User: Which surface does this nanobody cover on its target, a transcription factor zinc-finger domain-containing protein from the Terrabacteria group?

Target sequence, possibly a single domain: MKATICPKCNSTLESLIFDNIEIDRCRQCAGLWFDSLEAEKLKAIQGSETLDLGDPAVNSRFDRVLQEIKCPKCRGKMLRMLDIDLYTIWYEKCTKCHGVWLDAGEFKRYKQNFRPRGAINRTLSAFRHKSP

Starting nanobody: QVQLQESGGGLVQAGGSLRLSCTTSGFTSSTDIDSWFRQAPGEEREFVGAISYSDGTTDYADSVKGRFTISRDNAKNTFYLQMNSLKTEDTAVYYCARLKIYGDSFLVLVWGQGTQVTVSS

Reply: It covers the target's strands around L79 to I84, W90 and Y91, a stretch from T123 to P132 that includes helical F127 and R128, and a loop around N59 to V65. The binder's CDR3 pairs with the backbone of target L82, CDR1 and CDR2 gather around target F127, and the framework reaches the loop. Numbering is sequential along each chain, with no antibody scheme. All structures and outcomes here are model predictions, plausible but unconfirmed by measurement.

User: What does S30P/K100R/Y102R/F106L do in the first round?

Reply: It is predicted to diminish binding sharply. In the starting binder, F106 lies against target I84, L124 and R128, and Y102 against target M81, while S30 and K100 make no steady contact. The variant cannot be placed reliably. Losing the CDR3 aromatic rings may matter, but the changes are not separated. The starting design remains the parent sequence.

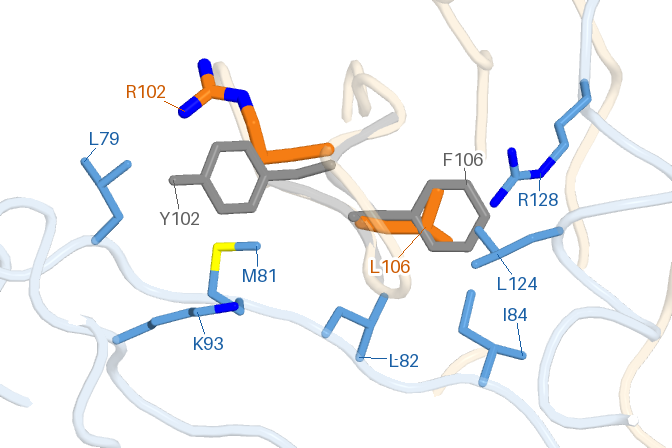
F106L and Y102R near target M81, L124 and R128, with old side chains gray, new ones orange and target residues blue. Throughout, dashed lines are the polar contacts of just the one model drawn; the discussion ignores those that don't recur across predictions.

User: What about T58V/D104Q/L107I/V108L?

Reply: This is computed to be highly favorable and becomes the parent sequence. In CDR3, V108 touched target L82, whereas L108 rests on target R80 and W90 and forms a backbone hydrogen bond with R80. Binder Q104 keeps the bond to target R128 and reaches F114, while binder S105 gains a bond to target D83. Contacts at binder positions 58 and 107 stay the same, and E44 loses its salt bridge to target R64. Longer strand pairing and added packing plausibly explain the gain, though no single change can be credited.

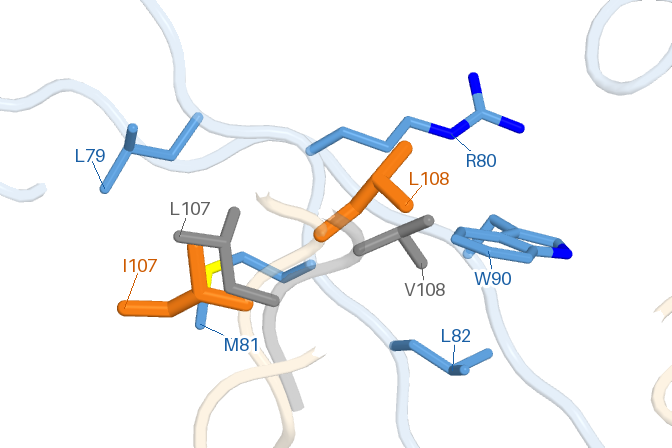
L107I and V108L beside target L79, R80, M81 and W90.

User: How does G103T/Q104N/F106D/I107E compare with that?

Reply: It is predicted to be severely damaging and is not kept. Binder F106 covered target L124 and R128, and I107 covered target L79 and M81. No dependable arrangement emerges, perhaps because burying carboxylates against these largely nonpolar patches strips them of water.

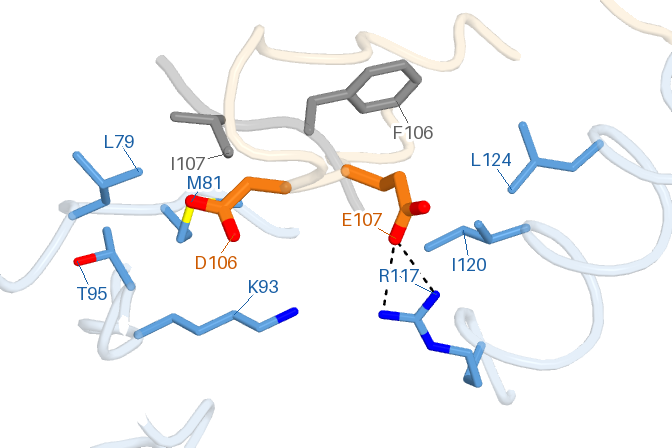
F106D and I107E with target L79, M81 and L124.

User: And V58T/Y102S/Q104D/L108V?

Reply: The combination is computed to be very unfavorable. Binder V108 still touches target W90 but loses the backbone bond to R80. Binder D104 no longer reaches target F114, the small S102 only grazes target M81, and S105 loses its bond to target D83. This supports the value of the contacts gained earlier, although Y102S complicates the comparison.

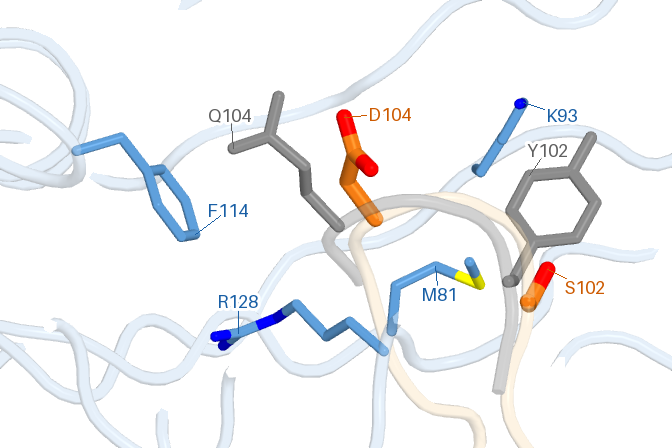
Q104D and Y102S near target M81, F114 and R128.

User: What happens with I33M/D59L/Q104Y/I107W?

Reply: Binding is predicted to diminish, though less steeply than in the previous round. In CDR2, L59 still lies against target T123 and L124, but it cannot make aspartate's hydrogen bond to the L124 backbone. Binder Y104 leans on target R128, giving up both the bond to it and the F114 contact. Binder M33 and W107 keep their positions' partners, so the lost polar contacts may contribute.

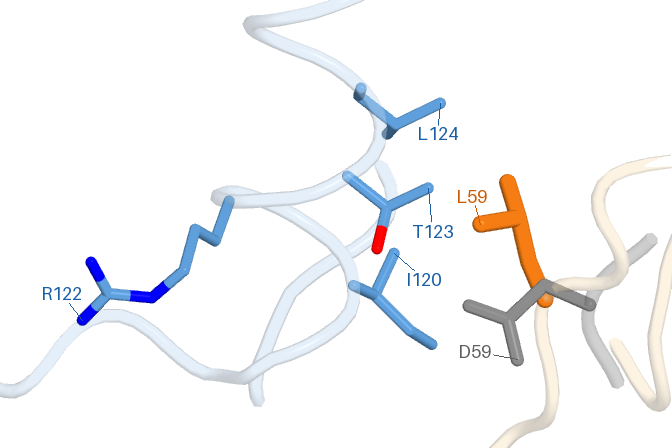
D59L beside target T123 and L124.

User: How does I33Y/I51F/I101M/F106W fare?

Reply: It is computed to be strongly unfavorable. Binder W106 retains the backbone bond to target L82 but moves from L124 and R128 to F127. Binder Y33 stays on target F127, while positions 51, 52, 57 and 101 lose touch with it as the nanobody shifts. The larger rings may crowd this region.

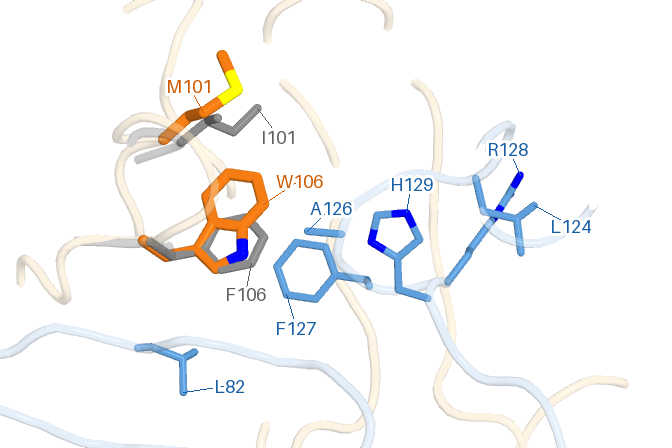
F106W and I101M among target L82, L124, F127 and R128.

User: What is the outcome of V58T/Y102R/I107L/L108I?

Reply: These changes are predicted to diminish binding greatly. In the parent sequence, Y102 and I107 share target M81, and L108 lies on target R80 and W90. Swapping leucine and isoleucine preserves hydrophobicity but moves a branch point, which could disturb that fit. With no trustworthy placement, this cannot be distinguished from the effects of the other changes.

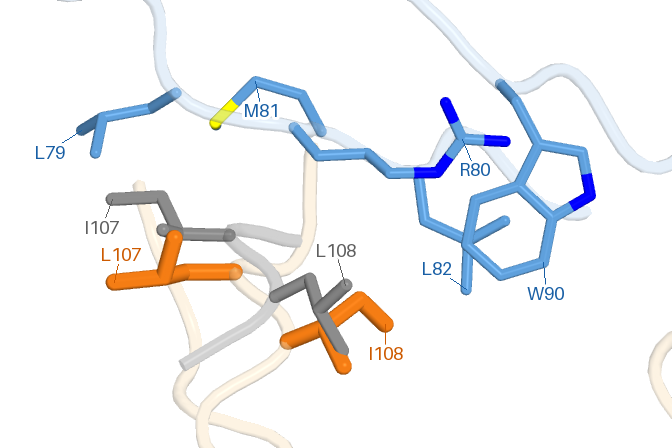
L108I and I107L with target L79, R80, M81 and W90.

User: And I101L/Y102L/G103E/L108I?

Reply: That set is predicted to be highly damaging. Binder I101 and G103 only brushed target F127 and R128, respectively, while Y102 and L108 sat on the target's strands. The new contacts are uncertain. Glycine may permit a CDR3 bend that glutamate resists, and L108I is again a possible contributor.

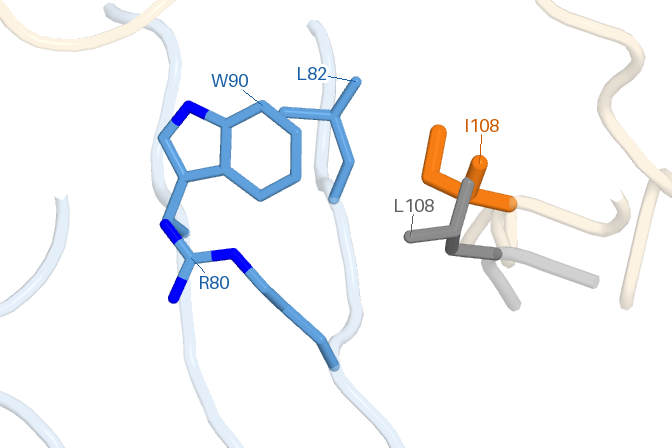
L108I near target R80, L82 and W90.

User: What does Y102E/S105A/F106Y/I107L give?

Reply: The result is computed to be very unfavorable. Alanine lacks the hydroxyl that suits binder S105 to hydrogen bonding with target D83 and Y91, while tyrosine adds a hydroxyl to the ring beside target L124. Either could be costly, but the modelled complex is too uncertain to tell.

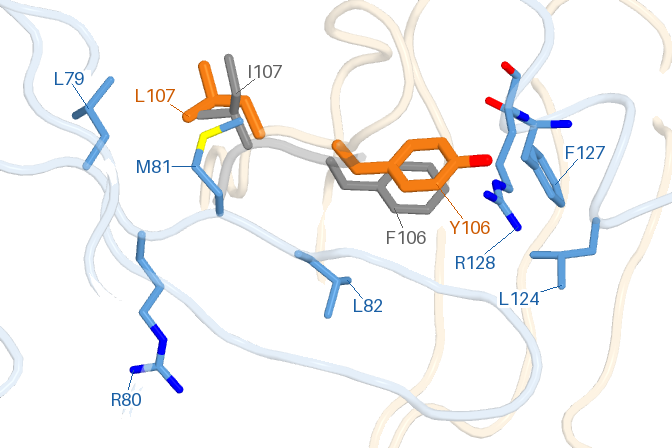
F106Y and I107L with target L79, M81, L124 and R128.

User: How about S52F/I101Q/Y102E/G103L?

Reply: It is predicted to diminish binding substantially. In CDR2, S52 sat against target F127, but F52 merely skims target L124. The nanobody moves, its I33 and A50 also leave target F127, and E102 scarcely meets target M81. Added bulk may keep F127 from settling between the binder's loops.

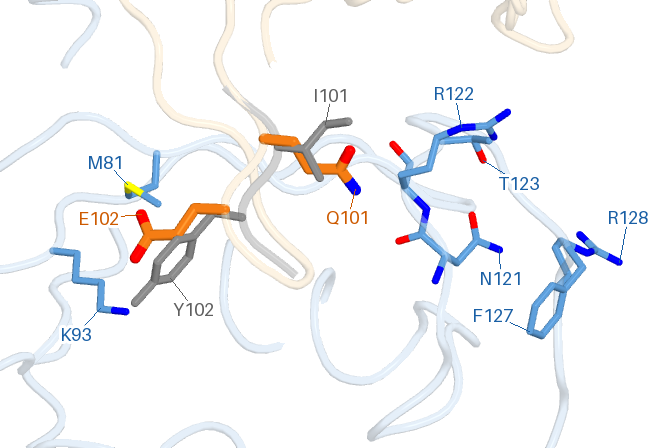
I101Q and Y102E near target M81, N121 and F127.

User: What follows from V58T/Q104D/F106L/L108V?

Reply: This round is predicted to be severely damaging. Binder L106 keeps the backbone bond to target L82 and the L124 contact, but loses R128. In the shifted complex, binder D104 loses target F114, and V108 loses target R80. Pairing with L82 alone thus seems insufficient to hold the original orientation.

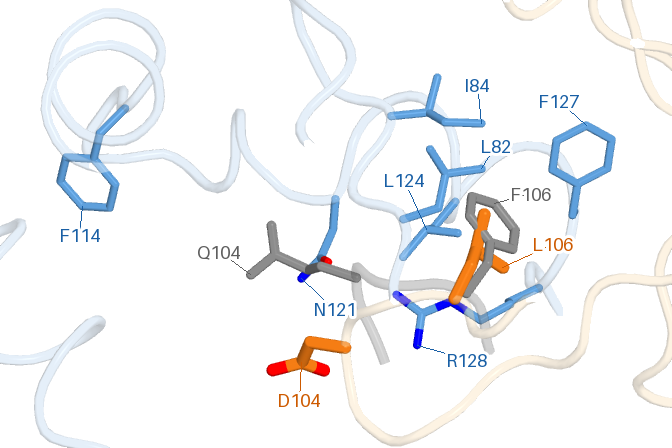
F106L and Q104D among target L82, F114, L124 and R128.

User: And T57R/D59S/S105L/L108M?

Reply: It is computed to be strongly unfavorable. It replaces binder D59, which bonded to the backbone of target L124, and S105, which bonded to target D83 and Y91. Disturbing CDR2 and CDR3 together may loosen both patches, though there is no reliable structure to confirm that.

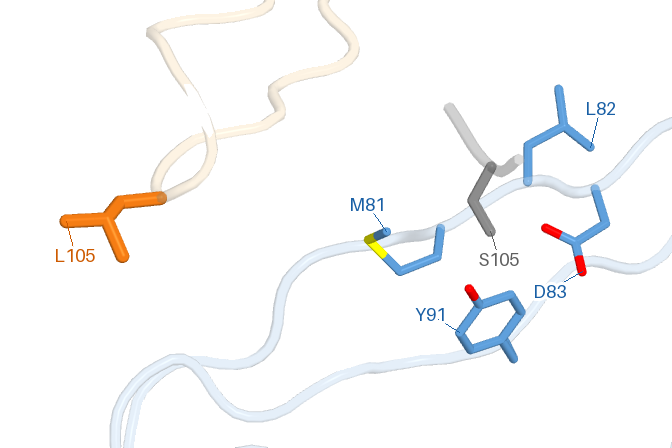
S105L laid onto the parent's pose, beside target D83 and Y91.

User: What does Q104W/S105Y/F106V/I107Y do?

Reply: Predicted binding is greatly diminished. This CDR3 segment ran along target L79 to D83 and reached F114 and R128, and the variant has no settled position. One reading is that ring placement matters: aromatics at neighboring positions do not make up for removing binder F106.

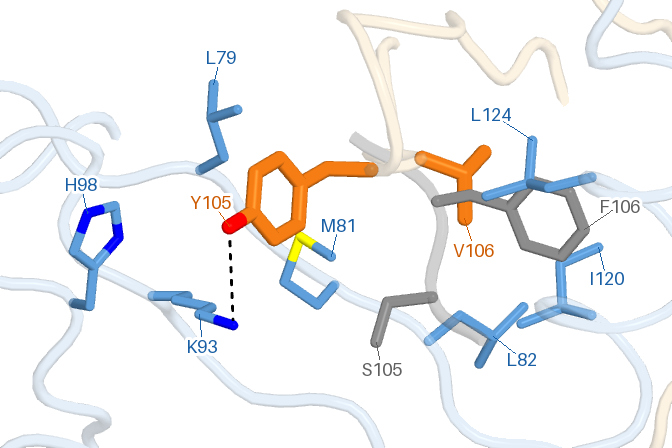
F106V and S105Y with target M81, L82 and L124.

User: How does V58L/G103T/Q104Y/S105F turn out?

Reply: It is predicted to be very damaging. Phenylalanine cannot reproduce binder S105's hydrogen bonds to target D83 and Y91, and threonine restricts the backbone more than G103 did. Both explanations are tentative, since the variant's contacts cannot be assigned.

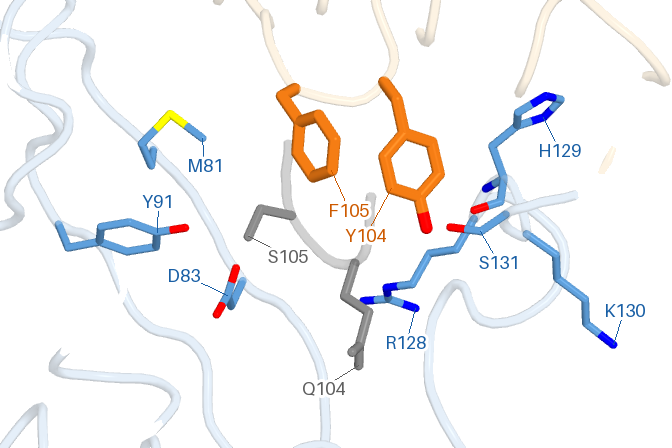
S105F and Q104Y superposed on the parent's pose, near target D83, Y91 and R128.

User: What about T57Q/I101Y/Q104Y/L108E?

Reply: The set is computed to be highly unfavorable. Binder L108 lay against target R80 and W90. Glutamate might seem a partner for the arginine, but it is probably a poor substitute against the tryptophan ring. The modelling yields no convincing complex, so the other changes, near target F127 and R128, could matter as much.

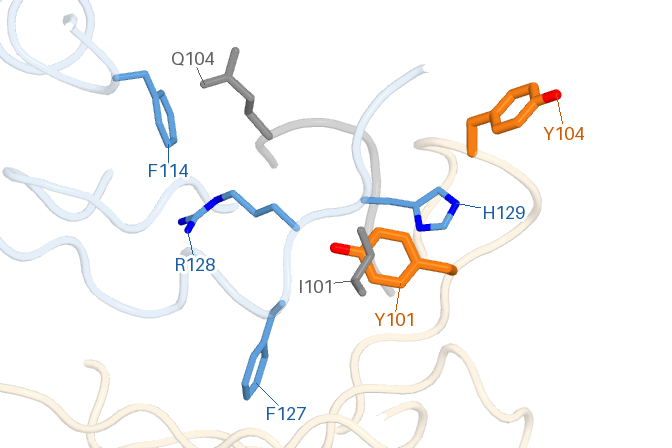
I101Y and Q104Y laid onto the parent's pose, with target F114, F127 and R128.

User: And I33M/A50L/G103L/F106M?

Reply: This is predicted to diminish binding sharply. Binder positions 33 and 50 leave target F127 for the vicinity of I120, and the backbone of binder L103 bonds to target K93. Binder M106 still pairs with target L82 but trades L124 and R128 for packing on L82, I84 and I120. The new contacts apparently fail to compensate for the displacement.

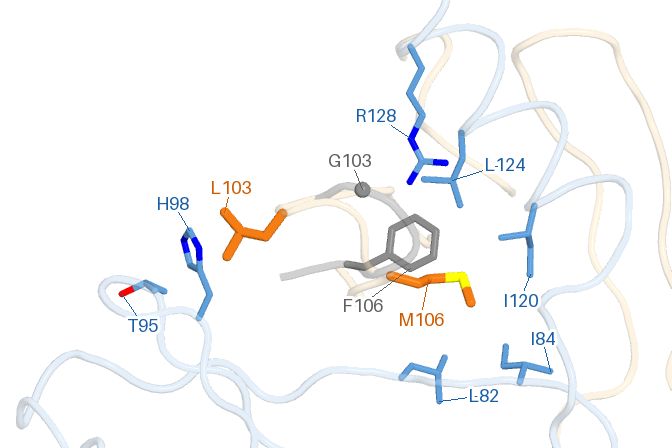
F106M and G103L among target L82, I84 and I120.

User: What comes of D59N/Y102V/G103L/S105F?

Reply: It is computed to be very unfavorable, so the parent sequence is still the one from the second round. Binder G103 and S105 again give way to larger residues, while D59 and Y102, the partners of target L124 and M81, also change. Without a dependable placement, the contacts cannot identify the cause.

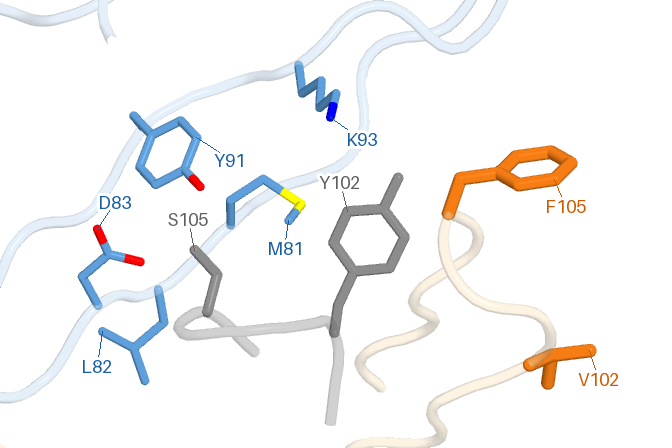
S105F and Y102V superposed on the parent's pose, beside target M81, D83 and Y91.

User: How does T31N/Y53A/T57L/Y102D fare?

Reply: It is predicted to be advantageous and is carried forward. In CDR2, L57 keeps threonine's contact with target F127 and adds A126, plausibly extending the nonpolar cover on the helix. Binder N31 grazes target S131, and A53, like the tyrosine before it, has no steady partner. Binder D102 still rests on target M81, so a ring is not essential there. None of these changes is tested alone.

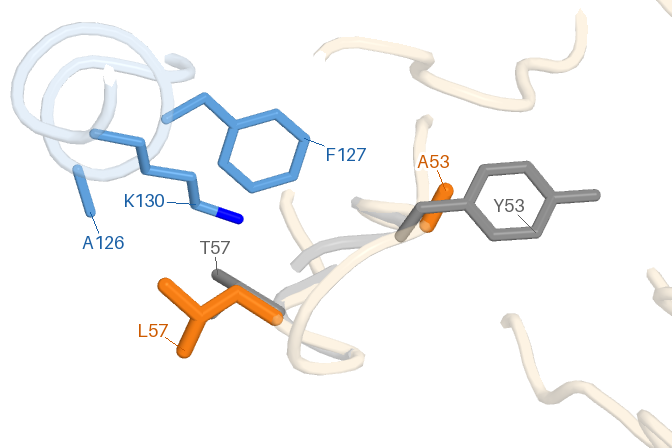
T57L and Y53A near target A126, F127 and K130.

User: Which design is best overall?

Reply: The one combining T58V/D104Q/L107I/V108L with T31N/Y53A/T57L/Y102D. It is computed to be far more favorable than the start, with a confidently modelled interface.

Its sequence: QVQLQESGGGLVQAGGSLRLSCTTSGFTSSNDIDSWFRQAPGEEREFVGAISASDGLVDYADSVKGRFTISRDNAKNTFYLQMNSLKTEDTAVYYCARLKIDGQSFILLVWGQGTQVTVSS

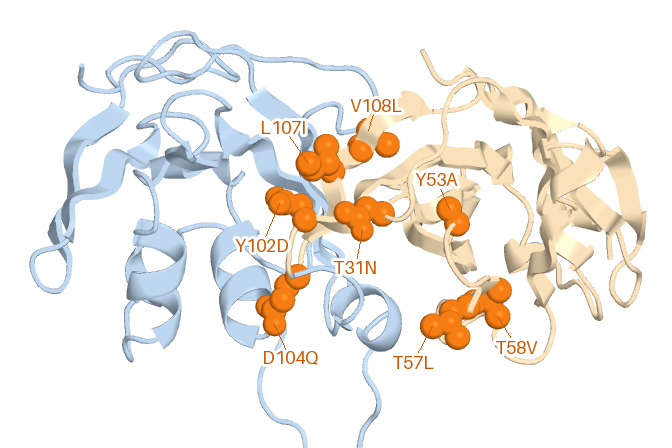
The whole final complex, with the target pale blue, the binder pale orange and side chains that differ from the start as orange spheres.

User: What does this target want from a binder?

Reply: The predictions favor a CDR3 that pairs with the backbone of target R80 and L82 and carries closely fitted side chains. That means binder F106 against target L124 and R128, I107 on target L79 and M81, and L108 on target R80 and W90. Beside them, they favor a small hydroxyl at binder 105 for target D83 and Y91, and glutamine at 104 to reach target F114.

Around target F127, the favored binder has nonpolar I33 and L57 and a small S52, flanked by D55 for a salt bridge to target K130 and D59 for the backbone of target L124. Framework F37, F47 and W111 add aromatic packing.

The predictions argue against replacing binder G103 or F106, putting bulk at 105, placing acids at 106 to 108, or crowding target F127. Because every change comes in a group, these preferences are inferred from combinations.